# Mutating a nanobody against a Bacillota nucleotidyltransferase domain

The target was a polymerase beta nucleotidyltransferase domain-containing protein from Bacillota.

Target sequence, possibly a single domain of the protein: MPVKKYTIEEIKAIVEPIARKYGVARVYLFGSYARGDVIENSDVDFRVDKGSLKGMFALCGLYTELEEALEMKVDVFTTGSLEDDFLQKIKNEEILLYAE

Starting nanobody, numbered sequentially rather than by an antibody scheme: QVQLVESGGGLVQAGGSLRLSCAASGLTDSILAVAWFRRAPGKEREFVAAISFIFDLTYYADSVKGRFTISRDHAKNTVSLQMNSLRPEDTAVYYCAAVLKNSGHYGPEPGNFPYWGQGTRVTVSA

This is the structural model for those sequences.
């Protein structure tokens, strides 16, 4: 995939309609894009609070649409899938992109 | 392209167990999820279970919850379906199917899966 550099506002604009389509409650950006230290091959990392999003297939759809729209590798994590110490770590850097 | 080959079908008495296997080859790095479907005589294909290749998540039809377990061997690109407490109504040809990343449509309906194996027959006798 080509490397693209997005501003936070550009990521937010791309994420919002997709997050709404899949019924998620909140989407947070974390990792290098949230810290501002993006390098070549950086993934775009999202933490997602599920709202009405249910089951494996909806999560797969969300992942795929985000990756297509951004034209970048993405990682999508549900909040419930994260260890507490990791979650505390990303809370120090994360940026809210979408809330329903 | 992805190729899928099922194995492990056979004849078993009610209450027994079978383990089905689905070997994937080709563009396996592009697989998003693998599912098992089944077709009983005179019926349409029915969703059984699915496993994500990018999440540690599984999904089961209500009729098999608690009896069937889907699992994946990451090293061998195989997906297994452990079928316990088998009933005569589980008799069917079982198919594995795969959906790739960037497919655009996802769900337990057969039409969302572009790649299919040839099937393996499971017969559960009373």
């Amino acid at each position: 995939m080509p490397v693209k550099k997005y501003t936070i506002e550009e990521i937010k604009a791309i994420v919002e309609p997709i997050a709404r389509k899949y019924g998620v409650a909140r989407v947070y950006l974390f990792g290098s894009y949230a810290r501002g230290d993006v390098i070549e091959n950086s993934d775009v990392d999202f933490r997602v609070d599920k709202g009405s999003l249910k089951g494996m297939f909806a999560l797969c759809g969300l992942y795929t649409e985000l990756e297509e729209a951004l034209e970048m590798k993405v990682d999508v994590f549900t909040t419930g899938s994260l260890e507490d110490d990791f979650l505390q770590k990303i809370k120090n850097e994360e940026i809210l992109l979408y809330a329903e | 392209q992805v190729q899928l080959v099922e194995s492990g079908g056979g004849l078993v008495q009610a209450g027994g167990s079978l383990r089905l296997s689905c070997a994937a080859s080709g563009l396996t790095d592009s697989i998003l999820a693998v599912a098992w479907f089944r077709r009983a005589p005179g019926k349409e294909r029915e969703f059984v279970a699915a496993i994500s290749f990018i999440f540690d998540l599984t999904y089961y039809a209500d009729s098999v919850k608690g009896r069937f377990t889907i699992s994946r061997d990451h090293a061998k690109n195989t997906v297994s379906l452990q079928m316990n407490s088998l009933r005569p109504e589980d008799t069917a040809v079982y198919y594995c199917a795969a959906v790739l990343k960037n497919s655009g449509h996802y769900g337990p309906e057969p039409g969302n899966f572009p790649y299919w194996g040839q099937g393996t027959r499971v017969t559960v006798s009373a």

All structures and binding effects described here were computed, not measured.

## Round 1: Y106D and G107Y

The status of Y106D with G107Y was diminished predicted affinity versus the starting design, which remained the current lead. Binder Tyr106 had lain against target Phe57, Cys60, Gly61 and Thr64, hydrogen bonding to the last, while binder Gly107 grazed Phe57. The variant could not be placed reliably, but a short, charged aspartate was probably a poor cover for this largely nonpolar patch.

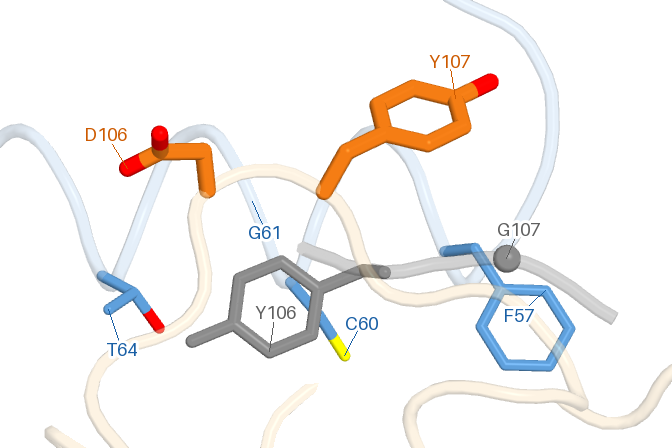
Y106D and G107Y laid onto the earlier pose, with old side chains gray, new ones orange, and target Phe57, Cys60, Gly61 and Thr64 blue. The close-ups each come from a single predicted structure, whose polar contacts are dashed; a bond that most other predictions lack is treated as absent in the text.

## Round 2: Y59M and G107V

With Y59M and G107V, the modelled complex seemed more loosely bound than the current lead, and both were dropped. Binder Tyr59 had rested against target Phe57. No trustworthy pose emerged, so the loss of that aromatic contact and crowding at binder position 107 both remained possible causes.

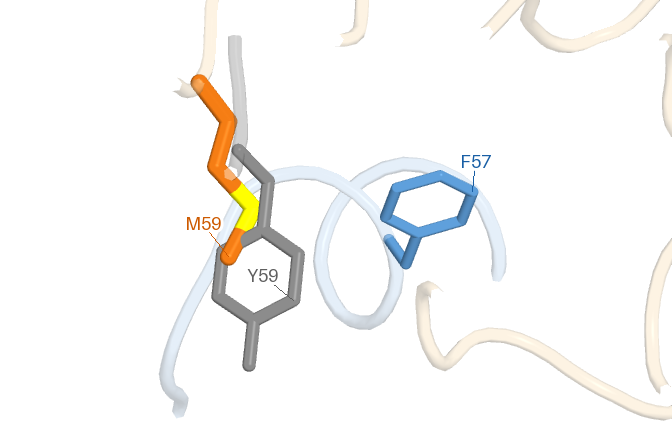
Y59M beside target Phe57.

## Round 3: S52G, F55Y and Y59N

The S52G, F55Y and Y59N mutant was expected to bind about as avidly as the current lead, which was kept. Binder Tyr55 exchanged the phenylalanine's contacts with target Leu59, Cys60 and Tyr63 for packing against target Val76 and a hydrogen bond to its backbone. The smaller Gly52 and Asn59 only brushed target Met56 and Phe57, where their predecessors had packed. Binder Leu32 also left target Tyr63, and binder Tyr106 lost its hydrogen bond. Gains and losses may have cancelled.

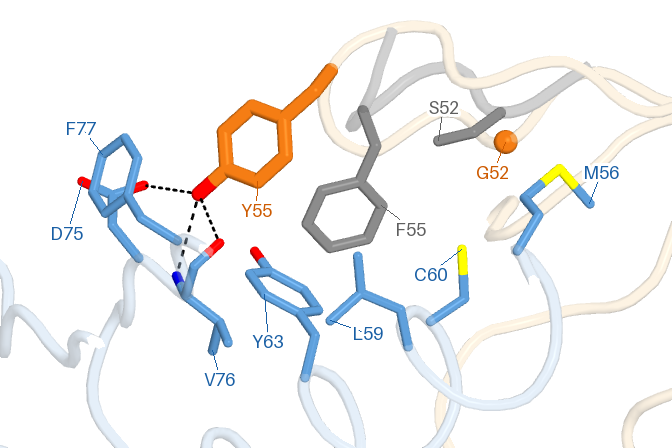
F55Y and S52G among target residues including Met56, Tyr63 and Val76.

## Round 4: A33L, Y59I and Y106P

Benchmarked against the current lead, the A33L, Y59I and Y106P variant ranked higher for predicted binding and replaced it. In CDR1, Ala33 had scarcely reached target Met56, whereas leucine met Met56, Phe57 and Cys60. In CDR2, Ile59 kept target Phe57 and added Met56. In CDR3, Pro106 retained only target Cys60 and Gly61 of the tyrosine's partners. Broader hydrophobic coverage may have outweighed the lost hydrogen bond, although no mutation was tested alone.

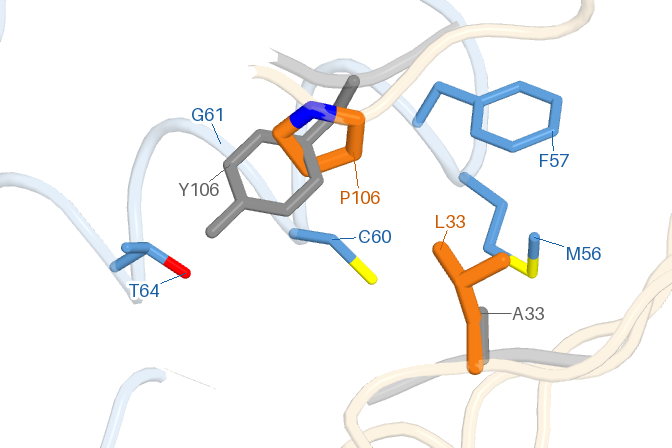
Y106P and A33L with target Met56, Phe57, Cys60, Gly61 and Thr64.

## Round 5: L33I, S52L and P108V

When L33I, S52L and P108V were made in the current lead, predicted binding went down sharply, and the set was discarded. Binder Leu33, Ser52 and Pro108 had together covered target Met56, Phe57 and Cys60. Altered branching and added bulk might have crowded this region, but there was no dependable pose to confirm it.

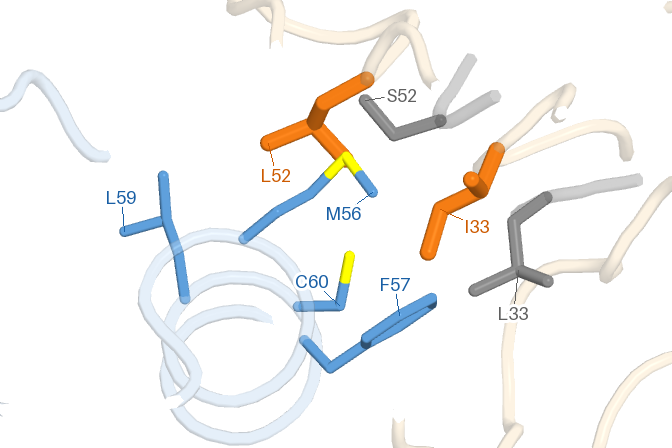
L33I and S52L near target Met56, Phe57, Leu59 and Cys60.

## Round 6: V34M and N102G

For V34M with N102G, the verdict was improved predicted affinity, and this variant became the current lead. Binder position 34 made no lasting target contact before or after. Binder Asn102 had leaned on target Glu68, whereas Gly102 hydrogen bonded through its backbone to target Thr64. Binder Leu32 also gained target Thr64, and binder Pro106 gained target Phe57. Glycine may have let CDR3 settle closer, though an indirect effect of Met34 was also possible.

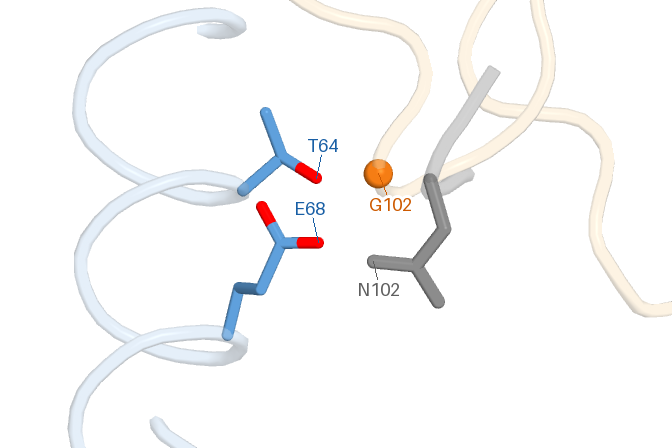
N102G with target Thr64 and Glu68.

## Round 7: H105M and P108L

With H105M and P108L, the computed complex seemed far more loosely bound, so the current lead stood. Binder His105 had rested on target Tyr22, and binder Pro108 on target Phe57. The variant had no credible pose. Replacing two rings with flexible side chains may have disturbed the shape of CDR3.

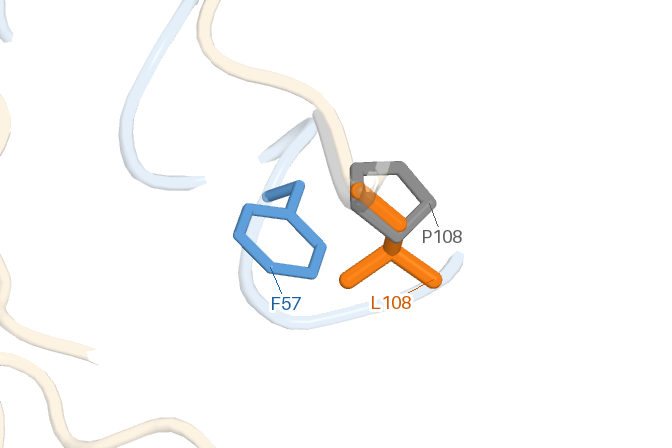
P108L laid onto the earlier pose beside target Phe57.

## Round 8: L32P, L33Q and I54F

The L32P, L33Q and I54F mutant was predicted to bind much less avidly than the current lead and was set aside. Binder Leu32 and Ile54 had both contacted target Tyr63, while binder Leu33 covered target Phe57 and Cys60. The new contacts could not be established. Proline might have distorted CDR1, or phenylalanine might have crowded Tyr63.

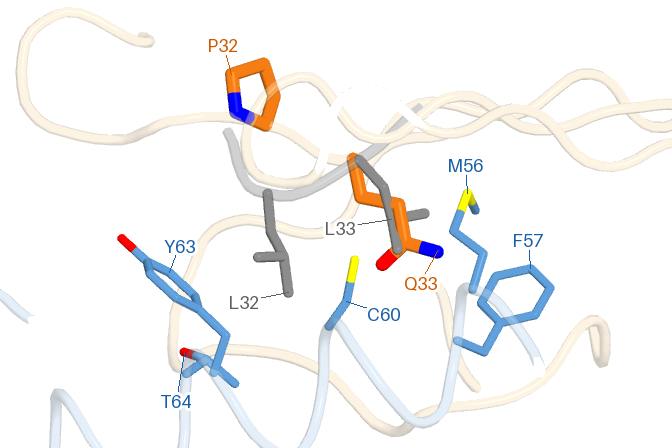
L33Q and L32P laid onto the earlier pose near target Phe57, Cys60 and Tyr63.

## Round 9: L33A and H105L

Compared with the current lead, the L33A and H105L variant ranked far lower for predicted binding and was not kept. Its placement was uncertain, but alanine was probably too short to replace binder Leu33 against target Phe57 and Cys60. The histidine ring that had met target Tyr22 was also gone.

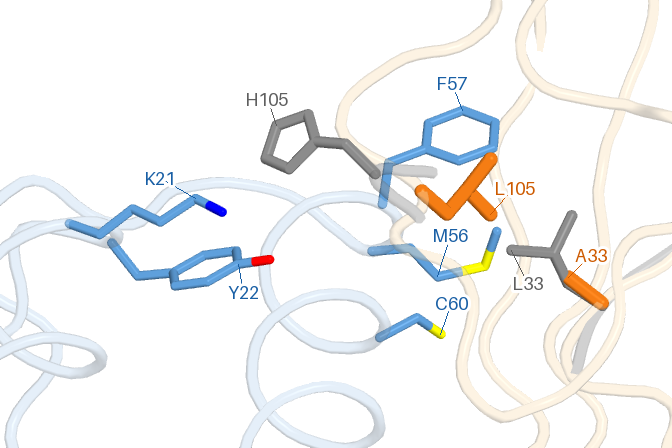
H105L and L33A laid onto the earlier pose near target Tyr22, Phe57 and Cys60.

## Round 10: I59Y, V99A and G104R

When I59Y, V99A and G104R were introduced, predicted binding roughly stayed put, and the current lead was retained. Binder Tyr59 held target Phe57 but lacked the isoleucine's contact with Met56, and binder Pro106 slipped off Phe57. Binder positions 99 and 104 had little or no target contact before or after, which may explain their tolerance.

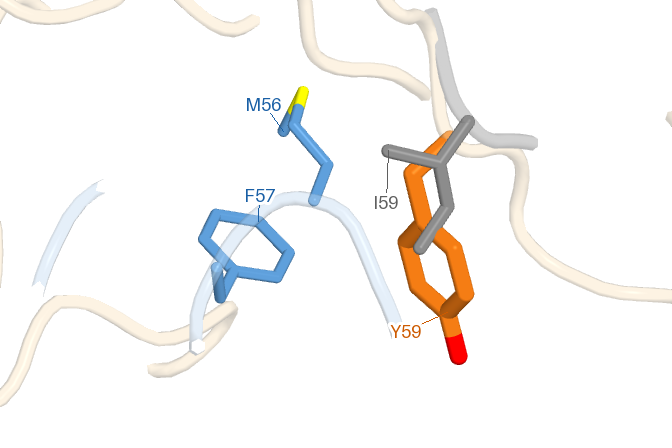
I59Y beside target Met56 and Phe57.

## Round 11: S30N, L33D and I59Y

The status of S30N, L33D and I59Y was improved predicted affinity over the current lead, and all three were carried forward. Binder position 30 still made no steady contact, and binder Tyr59 covered target Met56 and Phe57 as isoleucine had. Binder Asp33 only skimmed the patch where leucine had packed, so these local contacts did not explain the gain.

Elsewhere, binder Lys101 gained a hydrogen bond to target Tyr63, and binder Pro106 reached target Thr64. Binder Leu32 left target Cys60 and Thr64, and binder Gly102 lost its hydrogen bond. This suggested that the loops had shifted on the target.

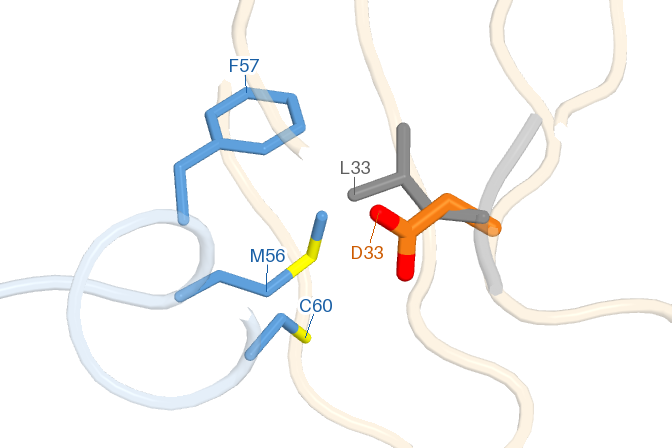
L33D with target Met56, Phe57 and Cys60.

## Round 12: P106G and P108A

With P106G and P108A, the modelled complex seemed much more loosely bound, and the current lead kept both prolines. Binder Gly106 lost the proline's contacts with target Cys60, Gly61 and Thr64, although binder Ala108 still met target Phe57. The binder's Tyr59 and Phe113 left target Met56 and Phe57, respectively, and its His105 lost a hydrogen bond to target Tyr22. Because proline restricts the backbone, these wider losses suggested a less organized CDR3.

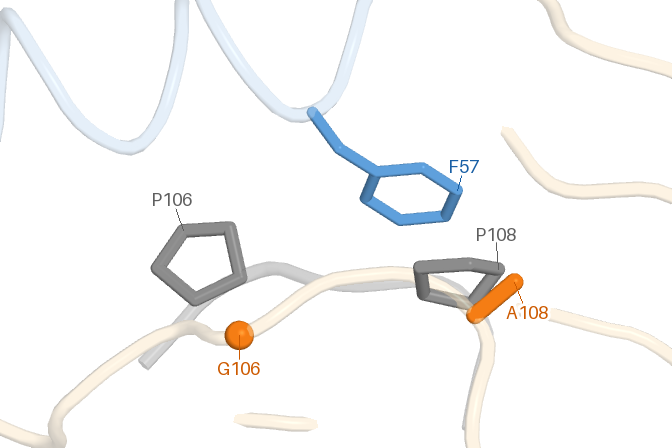
P106G and P108A near target Phe57, with the old binder laid onto the new pose.

## Round 13: D33A and H105D

The D33A and H105D mutant was expected to bind far less avidly than the current lead and was rejected. Binder Ala33 merely grazed target Met56, and binder Asp105 lacked the histidine's hydrogen bond to target Tyr22. The bond from binder Lys101 to target Tyr63 also vanished. Aspartate may have been too short for Tyr22, or unwelcome near target Glu65.

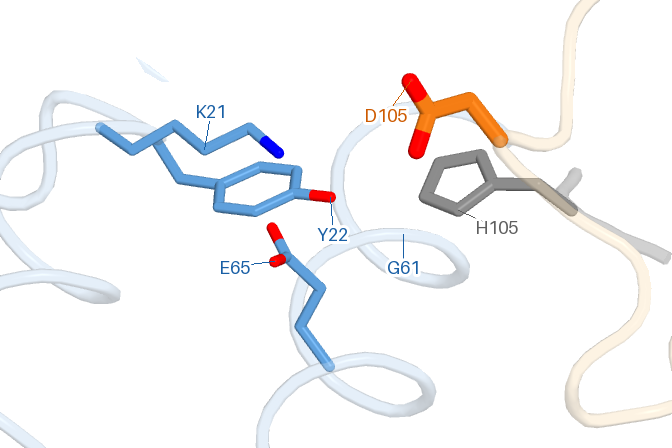
H105D with target Lys21, Tyr22, Gly61 and Glu65.

## Round 14: I51L, I54P and K101E

Benchmarked against the current lead, the I51L, I54P and K101E variant ranked far lower for computed binding and was dropped. Binder Ile51 had been peripheral, but binder Ile54 and Lys101 had both engaged target Tyr63. No reliable pose was found. Proline could have bent CDR2, and the charge reversal could have brought repulsion from target Glu67.

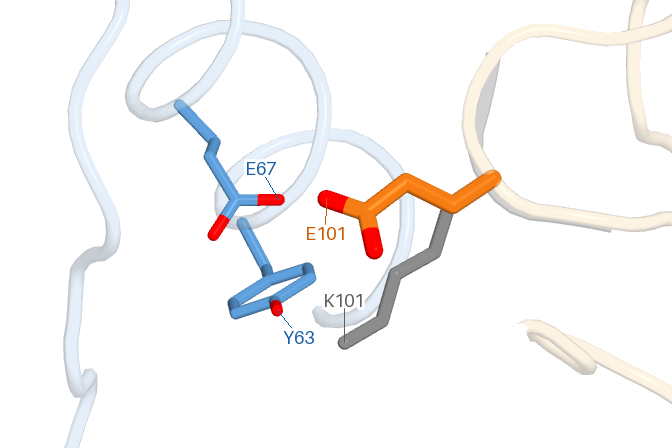
K101E laid onto the earlier pose near target Tyr63 and Glu67.

## Round 15: D33A, H105N and P106Y

When D33A, H105N and P106Y were made, predicted binding fell steeply, leaving the current lead in place. Binder Ala33 hardly reached target Met56, and binder Asn105 lost the link to target Tyr22. Binder Tyr106 kept target Gly61 and Thr64 but traded Cys60 for Phe57. In CDR2, Phe55 and Tyr59 lost target Val76 and Met56, respectively, suggesting that the disturbance had spread.

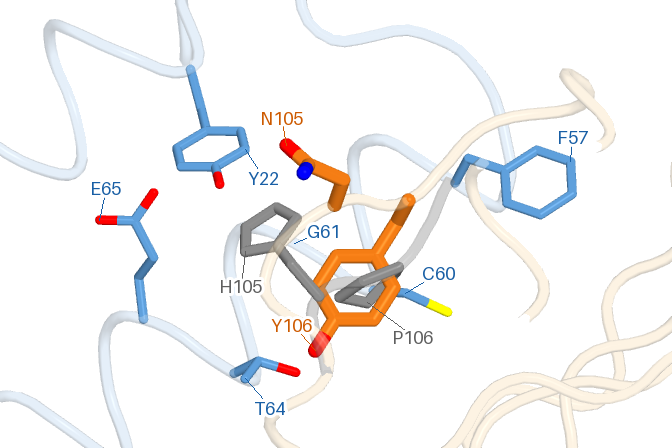
P106Y and H105N near target Tyr22, Phe57, Gly61 and Thr64.

## Round 16: H105L and P106Y

For H105L with P106Y, the verdict was diminished predicted affinity, and the current lead stood. Binder Tyr106 preserved the proline's contacts and took over hydrogen bonding to target Tyr22, while binder Leu105 only brushed target Thr64. Binder Gly104 gained a backbone hydrogen bond to target Glu68, but binder Lys101 lost its bond to target Tyr63, and binder Phe113 left target Phe57. The new bonds, or keeping Asp33, may have made this setback smaller than the previous one.

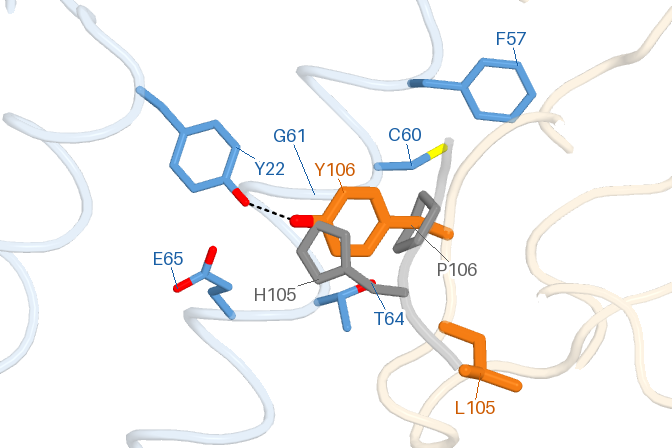
P106Y and H105L near target Tyr22, Cys60, Gly61 and Thr64.

## Round 17: D33A, H105L and P106D

With D33A, H105L and P106D, the predicted complex seemed far looser than that of the current lead, and none was kept. Binder Ala33 again grazed target Met56, and binder Leu105 lay on target Phe57 and Cys60 instead of bonding to Tyr22. Binder Asp106 gave up the proline's packing, consistent with a charge being poorly suited to that patch.

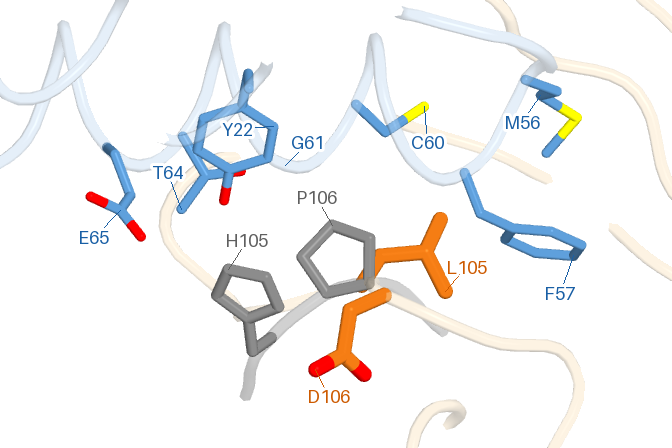
H105L and P106D near target Tyr22, Phe57, Cys60 and Gly61.

## Round 18: N30S, P106Y and N112S

The N30S, P106Y and N112S mutant was predicted to bind much less avidly than the current lead and was discarded. Binder positions 30 and 112 had no stable target contacts in either form. Binder Tyr106 held target Gly61 and Thr64 but lost Cys60. Binder Leu32 and Gly102 regained their earlier contacts, while binder Lys101 left target Tyr63 entirely, suggesting a partial reversal of the shift in round 11.

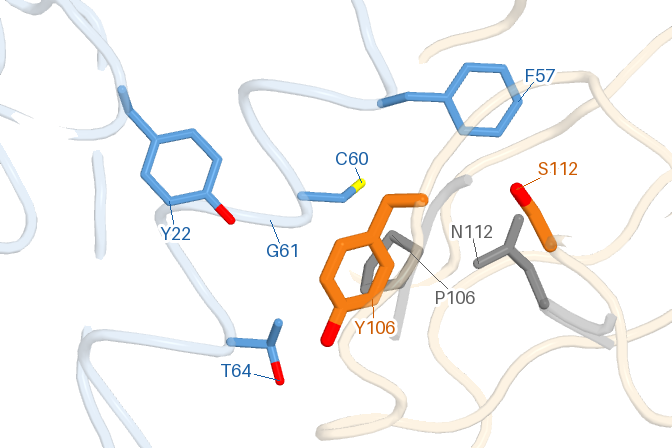
P106Y and N112S with target Tyr22, Phe57, Cys60, Gly61 and Thr64.

## The design carrying S30N, A33D, V34M, N102G and Y106P

The best design came from round 11. Its predicted binding was far better than that of the starting nanobody, and its interface was modelled with moderate confidence.

Final sequence: QVQLVESGGGLVQAGGSLRLSCAASGLTDNILDMAWFRRAPGKEREFVAAISFIFDLTYYADSVKGRFTISRDHAKNTVSLQMNSLRPEDTAVYYCAAVLKGSGHPGPEPGNFPYWGQGTRVTVSA

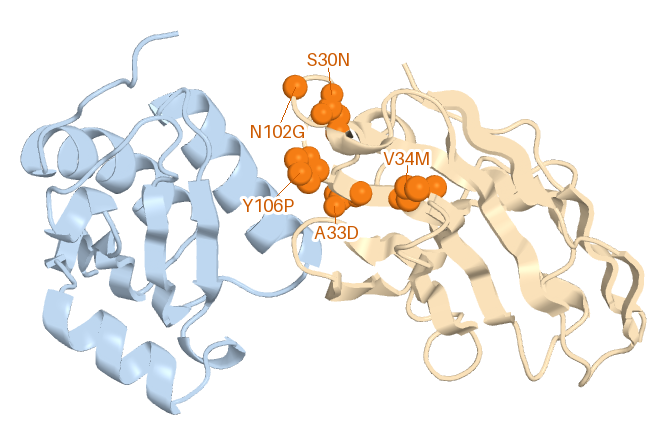
The whole final complex, with the target pale blue, the binder pale orange, and side chains that differ from the start as orange spheres.

The predictions favored hydrophobic coverage of the target's helical surface from Met56 to Thr64. Binder Phe47, Ala50, Tyr59, Pro108 and Phe113 surrounded target Phe57, while binder Ser52, Leu57 and Tyr59 covered target Met56. Binder Leu32, Ile54 and Phe55 supplied nonpolar side chains around target Tyr63. Either tyrosine or isoleucine served at binder position 59.

In CDR3, the predictions favored glycine at 102, compact prolines at 106 and 108, and hydrogen bonds from Lys101 and His105 to target Tyr63 and Tyr22, respectively. At binder position 33, both leucine and aspartate appeared in improved designs.

The binder changes to avoid were returning to alanine at 33, enlarging Gly107, putting proline at 32 or 54, and replacing Lys101, His105, Pro106 or Pro108. Because every round combined mutations, each of these preferences remained an inference.